# Refining an antibody Fv against PH0637

The starting design is an antibody Fv whose heavy and light chains both rest on a patch of helices and loops in the target, the UPF0111 protein PH0637 from Pyrococcus horikoshii.

Target: MIKMQVWKKLFAKSPFKPLIRHAEVVVQTVETLEKALDSWARGDYENMKEYAKKVDDLEDIADKIKSELRDSITSKLLMPVQRTDILEYLHMQDKIADAAEDTAKWLLIKRNLDSIPNDIKDIILKMGKESIKAAKLVYEAIKQLDNVLESGFAEKEIKKEYKIIKQIEEVESKIDGLDSKLMEIVFTSELDWKDGLYILNIARTLSNISDKAKDTAERIRVLMNK

Starting design: VH: QVQLVQSGAEVKKPGASVKVSCETSGYTFTDYGISWVRQAPGHGLEWMGWISAYNGRTNYAQKLQGRVTMTTDTSTSTAYMELRSLRSDDTAVYYCARTSYYPGDWVRFDYWGQGTLVTVSS VL: DIQMTQSPSSVSASVGDRVTITCRASQGISSYLAWFQHKPGKAPKLLIYKASTLESGVPSRFSGSGSGTDFTLTISSLQPEDFATYYCQQYNTFPYTFGQGTRLEIK

A model of the two together, with the target as the first chain:
């Protein structure tokens, strides 16, 4: 409200703008992972490998932005939002990119996917699409937090924020359902155990993307209450 | 107007080879795979194998492993199936069918060639 | 390989009858099952894919159901053009095996 407006004048920028910049790179990372997953599912190892390399490069960029922001936020700054809350948010948001890189690393391990049934590939692709949707919703959520600040915490803007957070939770719940279905197929089919392990680890890294998106959304609630 | 047009009927002797062509049109050839399916007289449909038009990867029915070779020519949008060491029980109508290697609704066998009768007789 | 077993092997029916054909997979294939109609001298025709989705241009009297291992094709009111051999096919795992076929004949 009035305190936040005075804060903006004194510091010349919103404390959330750097978090939005980091989130943009996180979205680019997960969008590139989607291209890797699509190439993987069609058996295009060379394009998948190229996209996996780009995921790694983008994750490195996200990590550098995190380090720069961490260095610019010191314990000596007087802020209307607690420094530790901003850093916890940044930590969780950065973990989204880390999980996307982990997924890309697992995709690289197997060159020929003919032994993987189509129902398993389809579930993995659905989990990937939903995980990427969760990460994009995190980006929308941090942008909406800036609108909440600009409005002086208007009820209308807070309600929009909670709607986005609810959407993230719904996506995470959908991924849990897909993961349970995948687990059942892997353990009740005649799939080779190495292929089963490979698939379950890809699923785990995809679930981590949405888990970290949900954790990041919980940090927005903390930031919004202050 | 997706279309798959196969080469004409062939008569072969036991021990010979046959190569059936499947010329495609009306779609991007490299976006799909081609399956080969045959039907012997009095019998049902038998899946023989699949080839990716994108990268040439193949998967053959175990029964035919070592006797079948599937290839593509992207410059002519044509798939080929060669069956070697022919036996009388290889007498069948041979079909090509478009199949996707992308999971989901695309993996269905939606368009078929007209069929090629191969007769193996002594 | 996944074995696909159709029942019955043949059925005699009259125009207007309701016909049900079953297909069982030897292991789970989720919903990755297709139904084909095959008439002598013609290529097989896709009727149903993903167990229950009607292919474009196929009459609504055809319907499919099932998931996992047990699947059904139903023709609600037979027409003269429906007398043919029907095949199920799994396309979840290589090799993409067919059922042995069900011959639908005029009574």
């Amino acid at each position: 409200m009035i305190k936040m407006q005075v804060w903006k004048k004194l510091f010349a920028k919103s404390p959330f703008k750097p978090l939005i910049r980091h989130a943009e790179v996180v979205v680019q990372t997960v969008e590139t992972l989607e291209k890797a997953l699509d190439s993987w599912a069609r058996g295009d190892y060379e394009n998948m490998k190229e996209y996996a390399k780009k995921v790694d490069d983008l994750e490195d960029i996200a990590d550098k932005i995190k380090s720069e922001l961490r260095d610019s936020i010191t314990s000596k700054l007087l802020m209307p939002v607690q420094r530790t809350d901003i850093l916890e948010y940044l930590h969780m948001q950065d973990k989204i990119a880390d999980a996307a890189e982990d997924t890309a690393k697992w995709l690289l391990i197997k060159r020929n996917l003919d032994s993987i049934p189509n129902d398993i590939k389809d579930i993995i692709l659905k989990m990937g699409k939903e995980s990427i949707k969760a990460a994009k919703l995190v980006y929308e959520a941090i942008k909406q937090l800036d609108n909440v600040l600009e409005s002086g915490f208007a009820e209308k803007e807070i309600k929009k924020e909670y709607k986005i957070i609810k959407q993230i939770e719904e996506v995470e719940s959908k991924i849990d359902g897909l993961d349970s279905k995948l687990m059942e197929i892997v353990f009740t089919s005649e799939l080779d155990w190495k292929d089963g392990l490979y698939i379950l680890n890809i699923a785990r890294t995809l679930s981590n993307i949405s888990d970290k998106a949900k954790d990041t959304a919980e940090r927005i609630r903390v930031l919004m209450n202050k | 107007q997706v279309q798959l047009v196969q080469s004409g009927a062939e008569v072969k002797k036991p021990g010979a080879s046959v190569k059936v062509s499947c010329e495609t049109s009306g779609y991007t050839f490299t976006d799909y795979g081609i399956s080969w399916v045959r039907q012997a007289p009095g019998h049902g449909l038998e899946w023989m194998g699949w080839i990716s038009a994108y990268n040439g990867r193949t998967n053959y029915a175990q029964k035919l492993q070592g006797r079948v070779t599937m290839t593509t020519d992207t410059s002519t949008s044509t798939a080929y199936m060669e069956l070697r060491s022919l036996r009388s029980d290889d007498t069948a109508v041979y079909y090509c069918a478009r199949t996707s290697y992308y999971p989901g609704d695309w993996v269905r066998f939606d368009y078929w060639g007209q069929g090629t009768l191969v007769t193996v007789s002594s | 390989d996944i074995q696909m077993t159709q029942s019955p092997s043949s059925v005699s029916a009259s125009v207007g009858d309701r016909v049900t054909i079953t297909c069982r997979a030897s292991q789970g294939i989720s919903s990755y099952l297709a139904w084909f109609q095959h008439k002598p001298g013609k290529a097989p025709k896709l009727l149903i894919y993903k167990a229950s989705t009607l292919e474009s241009g196929v009459p609504s009297r055809f319907s499919g159901s099932g998931s996992g291992t047990d699947f059904t094709l139903t023709i609600s009111s037979l027409q003269p053009e429906d007398f043919a051999t029907y095949y199920c096919q799994q396309y979840n795992t290589f090799p993409y095996t067919f059922g042995q076929g069900t011959r639908l004949e005029i009574k």

Residues are numbered sequentially along each chain, not by an antibody scheme. Heavy Tyr54 hydrogen-bonds to target Asp44 and Asn47, heavy Arg57 forms a salt bridge with target Asp114, and CDR-H3 lies against target Arg42, Lys121, Asp122 and Leu125. Light Ser30, Tyr32, Tyr91, Asn92 and Tyr96 weave hydrogen bonds around target Asn118, Asp119 and Asp122.

All structures and outcomes here are computed predictions, untested by experiment.

## Trial 1

What happens on changing heavy Tyr102 to Leu and heavy Val107 to Glu? The pair is predicted to be harmless but no help, so the starting design remains the running best. The smaller Leu102 loses the ring's contact with target Arg42, while Glu107, like the valine, only grazes target Asn118.

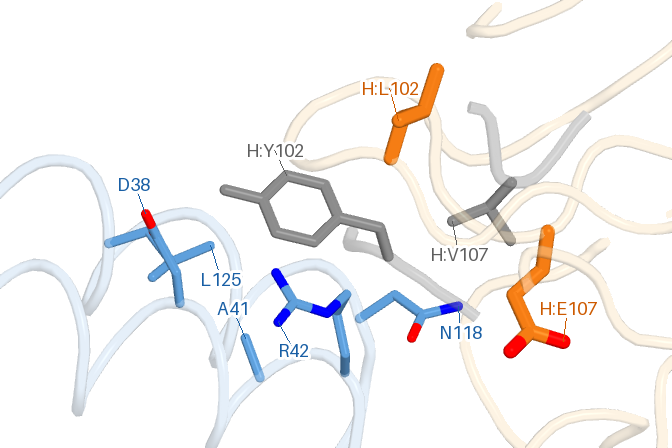
Heavy Tyr102 to Leu and Val107 to Glu, with old side chains in gray, new ones in orange, and target residues including Arg42 and Asn118 in blue. The close-ups each come from a single predicted structure, whose polar contacts are dashed; some don't hold up in repeat predictions, and the text doesn't count them.

## Trial 2

How does the design respond to heavy Asn59 to Gly and light Tyr32 to Gln? It stays about level, and neither change is kept. Gln32 gives up packing against target Asn118 and Asp119 but preserves the hydrogen bond to Asp122, which may explain the tolerance. Gly59 loses only a faint contact with target Asp114.

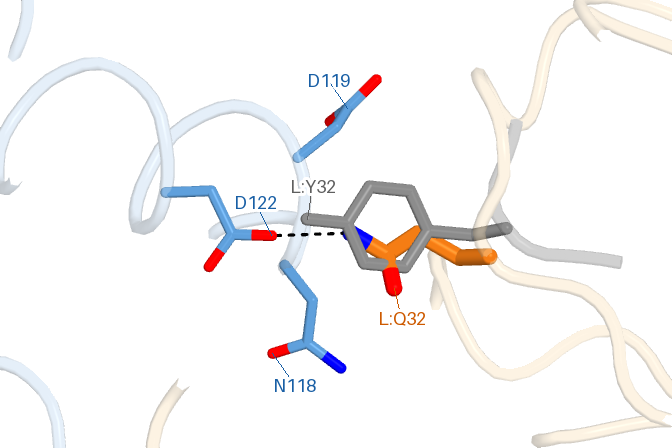
Light Tyr32 to Gln, beside target Asn118, Asp119 and Asp122.

## Trial 3

What comes of heavy Tyr102 to Leu, light Gln27 to Arg and light Ala34 to Asn? The modelled interface improves, making this the running best. Arg27 in CDR-L1 forms a salt bridge with target Glu190, which the glutamine hardly reaches. Leu102 only brushes target Arg42, and Asn34 makes no lasting contact. The charge pair is a plausible contributor, but no change is tested alone.

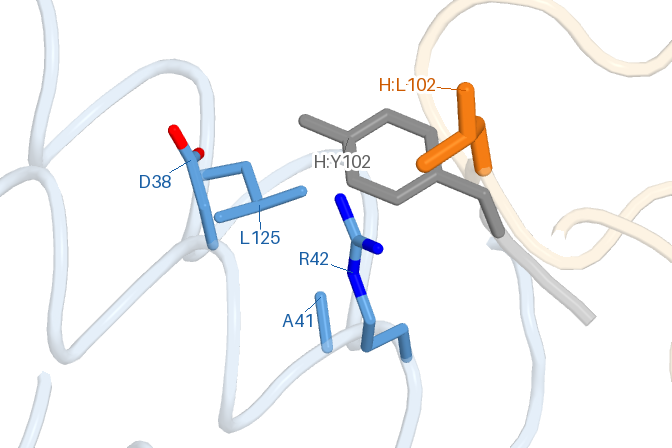
Heavy Tyr102 to Leu, near target Ala41 and Arg42.

## Trial 4

Do heavy Thr30 to Asp, light Thr93 to Tyr and light Phe94 to Tyr make a difference? The design is about equal by the score, and the running best stands. Tyr93 lies against target Pro117, which threonine only skims. Tyr94 keeps the existing contact with target Asp114, and Asp30 stays clear of the target.

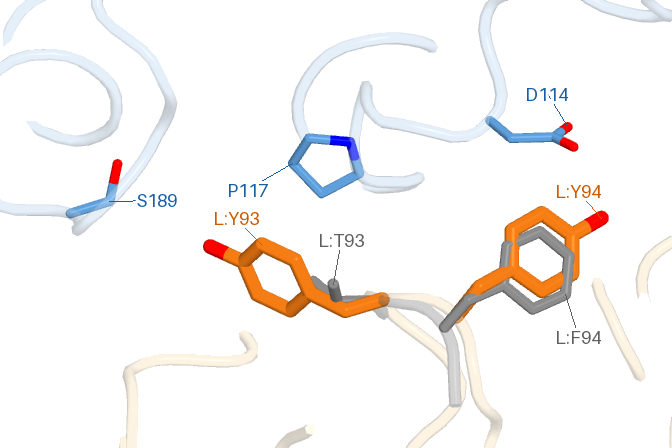
Light Thr93 to Tyr and Phe94 to Tyr, with target Asp114 and Pro117.

## Trial 5

What follows from heavy Arg57 to Ala, Pro103 to Ile and Gly104 to Lys? The modelled interface deteriorates, and the changes are dropped. Ala57 cannot form the salt bridge to target Asp114, position 103 moves from target Leu125 to Asp38, and Lys104 finds no partner. The light chain also loses bonds to target Glu190 and Asp119, suggesting that the whole Fv shifts.

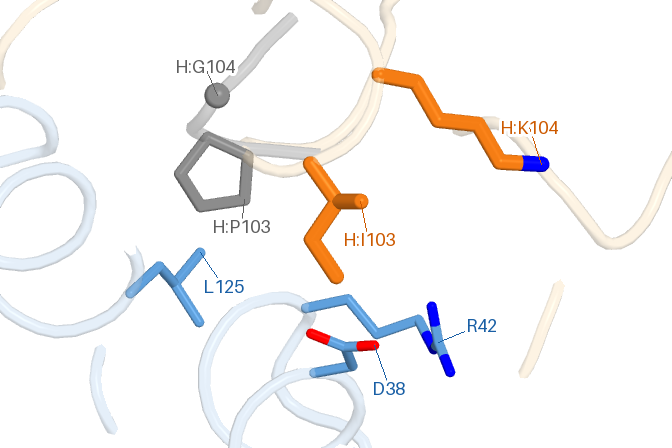
Heavy Pro103 to Ile and Gly104 to Lys near target Asp38, Arg42 and Leu125, with the old binder laid onto the new pose.

## Trial 6

What if light Arg27 returns to Gln while light Thr93 changes to Tyr? The result is slightly superior by the score and becomes the running best. Gln27 still rests against target Glu190, so the salt bridge appears dispensable. Tyr93 covers target Pro117, and aromatic rings generally suit proline, although the same change brings no net gain among its companions in trial 4.

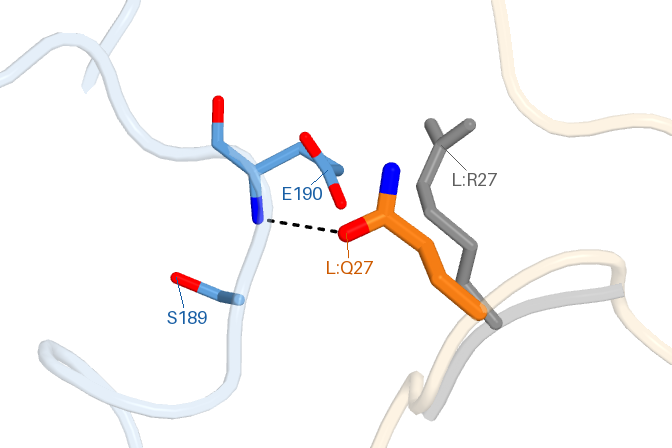
Light Arg27 to Gln, beside target Ser189 and Glu190.

## Trial 7

How do heavy Gly33 to Tyr, light Asn34 to Ala and light Tyr93 to Thr fare? Together they are predicted to be harmful and are discarded. Tyr33 scarcely reaches target Asp114, while Thr93 gives up most of the contact with target Pro117. Hydrogen bonds rearrange elsewhere, and light Ser30 loses its bond to target Asp119.

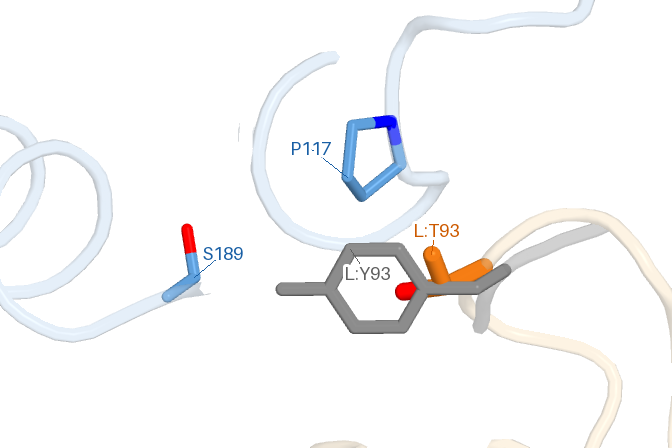
Light Tyr93 to Thr, with target Pro117 and Ser189.

## Trial 8

What is the effect of heavy Arg57 to Tyr and Trp106 to Leu, plus light Gln27 to His, Tyr93 to Asn and Phe94 to Leu? This design is inferior by the score and is set aside. Trp106 spans target Ala41, Asn118, Lys121 and Asp122 and hydrogen-bonds to the last, whereas leucine merely grazes Asp122. Tyr57 trades the salt bridge for hydrogen bonds to target Asn112 and Asp114. All three light positions keep their partners, so the heavy changes seem the likelier cause.

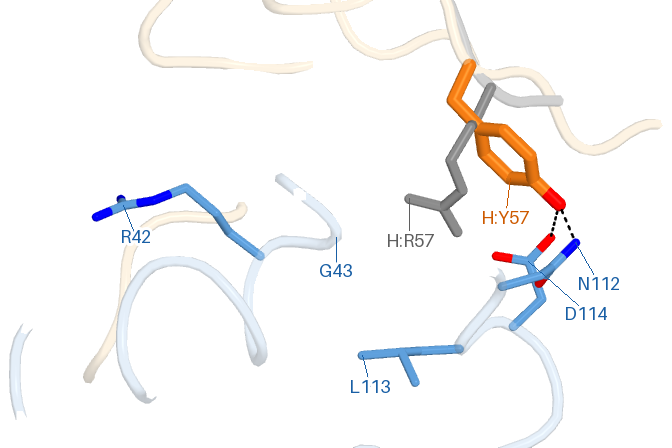
Heavy Arg57 to Tyr, near target Gly43, Asn112 and Asp114.

## Trial 9

Where do heavy Arg57 to His, Pro103 to Phe, Gly104 to Tyr and Trp106 to Met lead? The modelled interface holds about steady, and the running best is retained. Met106 lets go of the target, but Phe103 spreads over target Ala41, Arg42, Lys121 and Leu125, and Tyr104 hydrogen-bonds to target Asp38 and Lys129. These rings may compensate for the lost tryptophan. His57 holds target Asp114 through a hydrogen bond in place of the salt bridge.

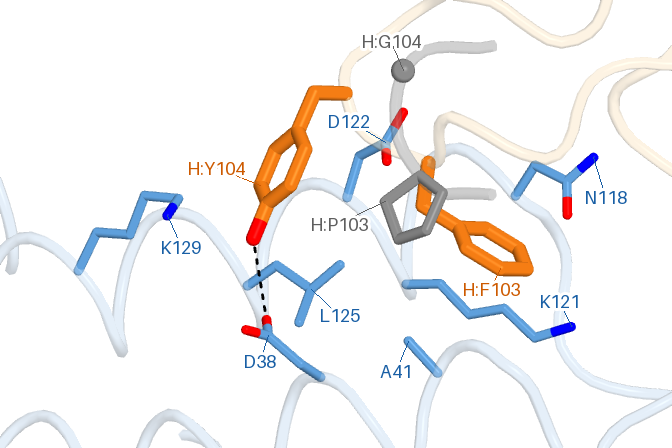
Heavy Pro103 to Phe and Gly104 to Tyr, among target Asp38, Lys121, Leu125 and Lys129.

## Trial 10

What about heavy Leu102 to Glu, with light Asn34 to Ala and Tyr93 to Thr? The combination is predicted to be harmful and is not kept. Glu102 replaces packing against target Arg42 with a salt bridge, while Thr93 again draws back from target Pro117. Charged groups pay to shed water, so a new salt bridge need not offset lost packing.

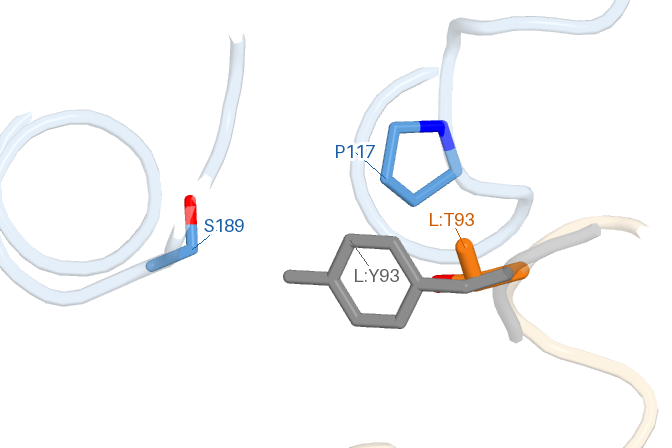
Light Tyr93 to Thr, next to target Pro117 and Ser189.

## Trial 11

How does heavy Pro103 to Phe do alongside light Asn34 to Ala and Tyr93 to Thr? The modelled interface deteriorates, leaving the running best in place. Phe103 keeps target Leu125 and adds Ala41, but the contact with target Pro117 fades and heavy Arg57 loses its salt bridge. Trials 7, 10 and 11 share both light changes, which points toward that pair.

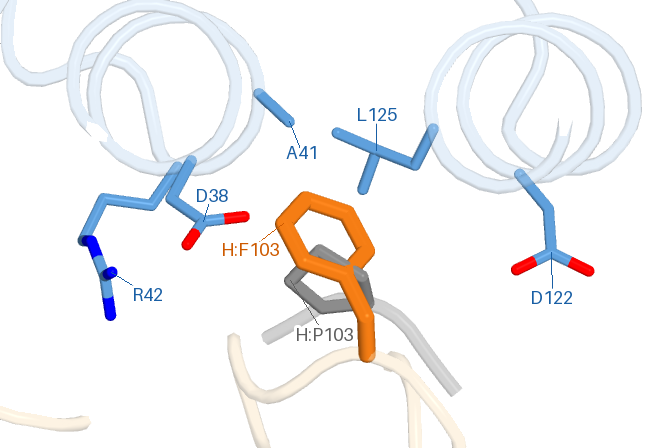
Heavy Pro103 to Phe, near target Ala41 and Leu125.

## Trial 12

What results from light Gln27 to Lys, Gly28 to Arg, Ser31 to Asp, Asn34 to Ala and Phe94 to Tyr? The set is predicted to be slightly helpful and becomes the running best. Lys27 touches target Glu190 more lightly than glutamine does, Arg28 just reaches target Thr188, and Tyr94 stays against target Asp114. Asp31 and Ala34 have no steady target partners. These contacts do not explain the gain. Since Ala34 is tolerated here, losing Tyr93 looks the likelier problem in trials 7, 10 and 11.

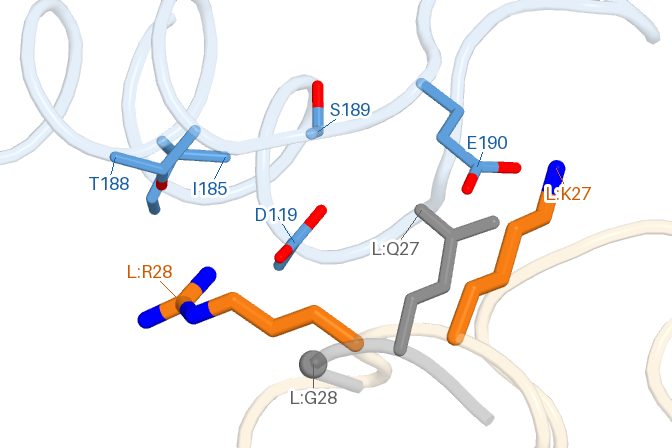
Light Gln27 to Lys and Gly28 to Arg, by target Thr188, Ser189 and Glu190.

## Trial 13

What do heavy Trp106 to Tyr and light Ser30 to Phe bring? The design is far inferior by the score, and both are rejected. Tyr106 keeps target Asn118 and bonds to the backbone of Ala41, but loses Lys121 and Asp122. Phe30 lies against target Asp119 and Ile185 without serine's hydrogen bond to the aspartate. Bonds from heavy Gly104 to target Asp122 and light Tyr96 to target Asn118 also disappear. Damage to this polar network probably explains the fall, though either change could be responsible.

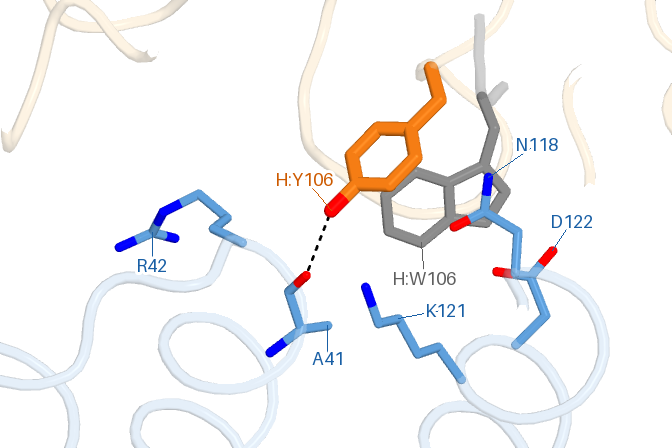
Heavy Trp106 to Tyr, with target Ala41, Asn118, Lys121 and Asp122.

## Trial 14

Does anything shift with light Lys27 to Gln and Asp31 to Glu? The modelled interface is essentially unchanged, so the running best stays. Either residue at position 27 only skims target Glu190, and neither acid at position 31 engages the target.

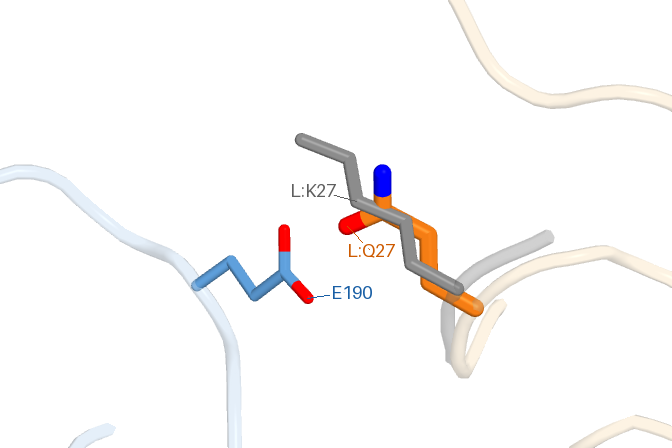
Light Lys27 to Gln, beside target Glu190.

## The final design and what the target wants

The overall best comes from trial 12. It is far superior to the start by the score, and its interface is predicted with confidence. It carries heavy Leu102 and light Lys27, Arg28, Asp31, Tyr93 and Tyr94.

Final design: VH: QVQLVQSGAEVKKPGASVKVSCETSGYTFTDYGISWVRQAPGHGLEWMGWISAYNGRTNYAQKLQGRVTMTTDTSTSTAYMELRSLRSDDTAVYYCARTSYLPGDWVRFDYWGQGTLVTVSS VL: DIQMTQSPSSVSASVGDRVTITCRASKRISDYLAWFQHKPGKAPKLLIYKASTLESGVPSRFSGSGSGTDFTLTISSLQPEDFATYYCQQYNYYPYTFGQGTRLEIK

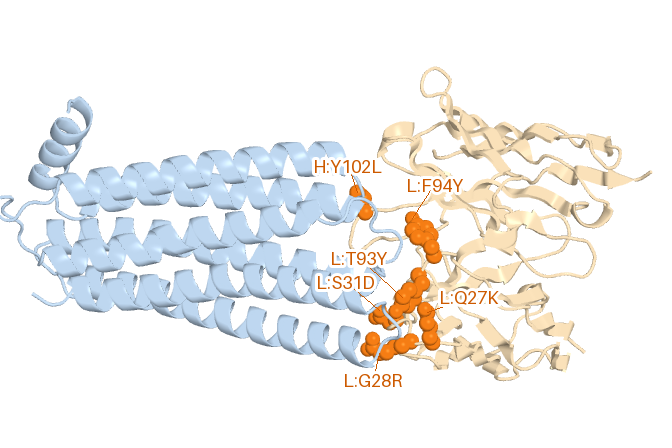
The final complex, with the target in pale blue, the binder in pale orange, and side chains that differ from the start as orange spheres.

The predictions favor hydrogen-bonding partners around target Asn118, Asp119 and Asp122. These come from light Ser30, Asn92 and Tyr96, tyrosine or glutamine at light 32, and the backbones of light Tyr91 and heavy Gly104. They also favor aromatic bulk in CDR-H3: heavy Trp106 is replaced without loss only in a design that adds rings at heavy 103 and 104.

Around this core, the preferred designs place light Tyr93 on target Pro117, an aromatic ring at light 94 and heavy Arg57 against target Asp114, and heavy Tyr54 on target Asp44. Nonpolar heavy Leu102 and Pro103 meet target Arg42 and Leu125, while light 27 and 31 accept several polar side chains.

Because every trial combines changes, the cautions are inferences. The predictions argue against shrinking light Tyr93, putting a bulky nonpolar residue at light 30, leaving target Asp114 without a polar partner, and removing heavy Trp106 without making up for its packing.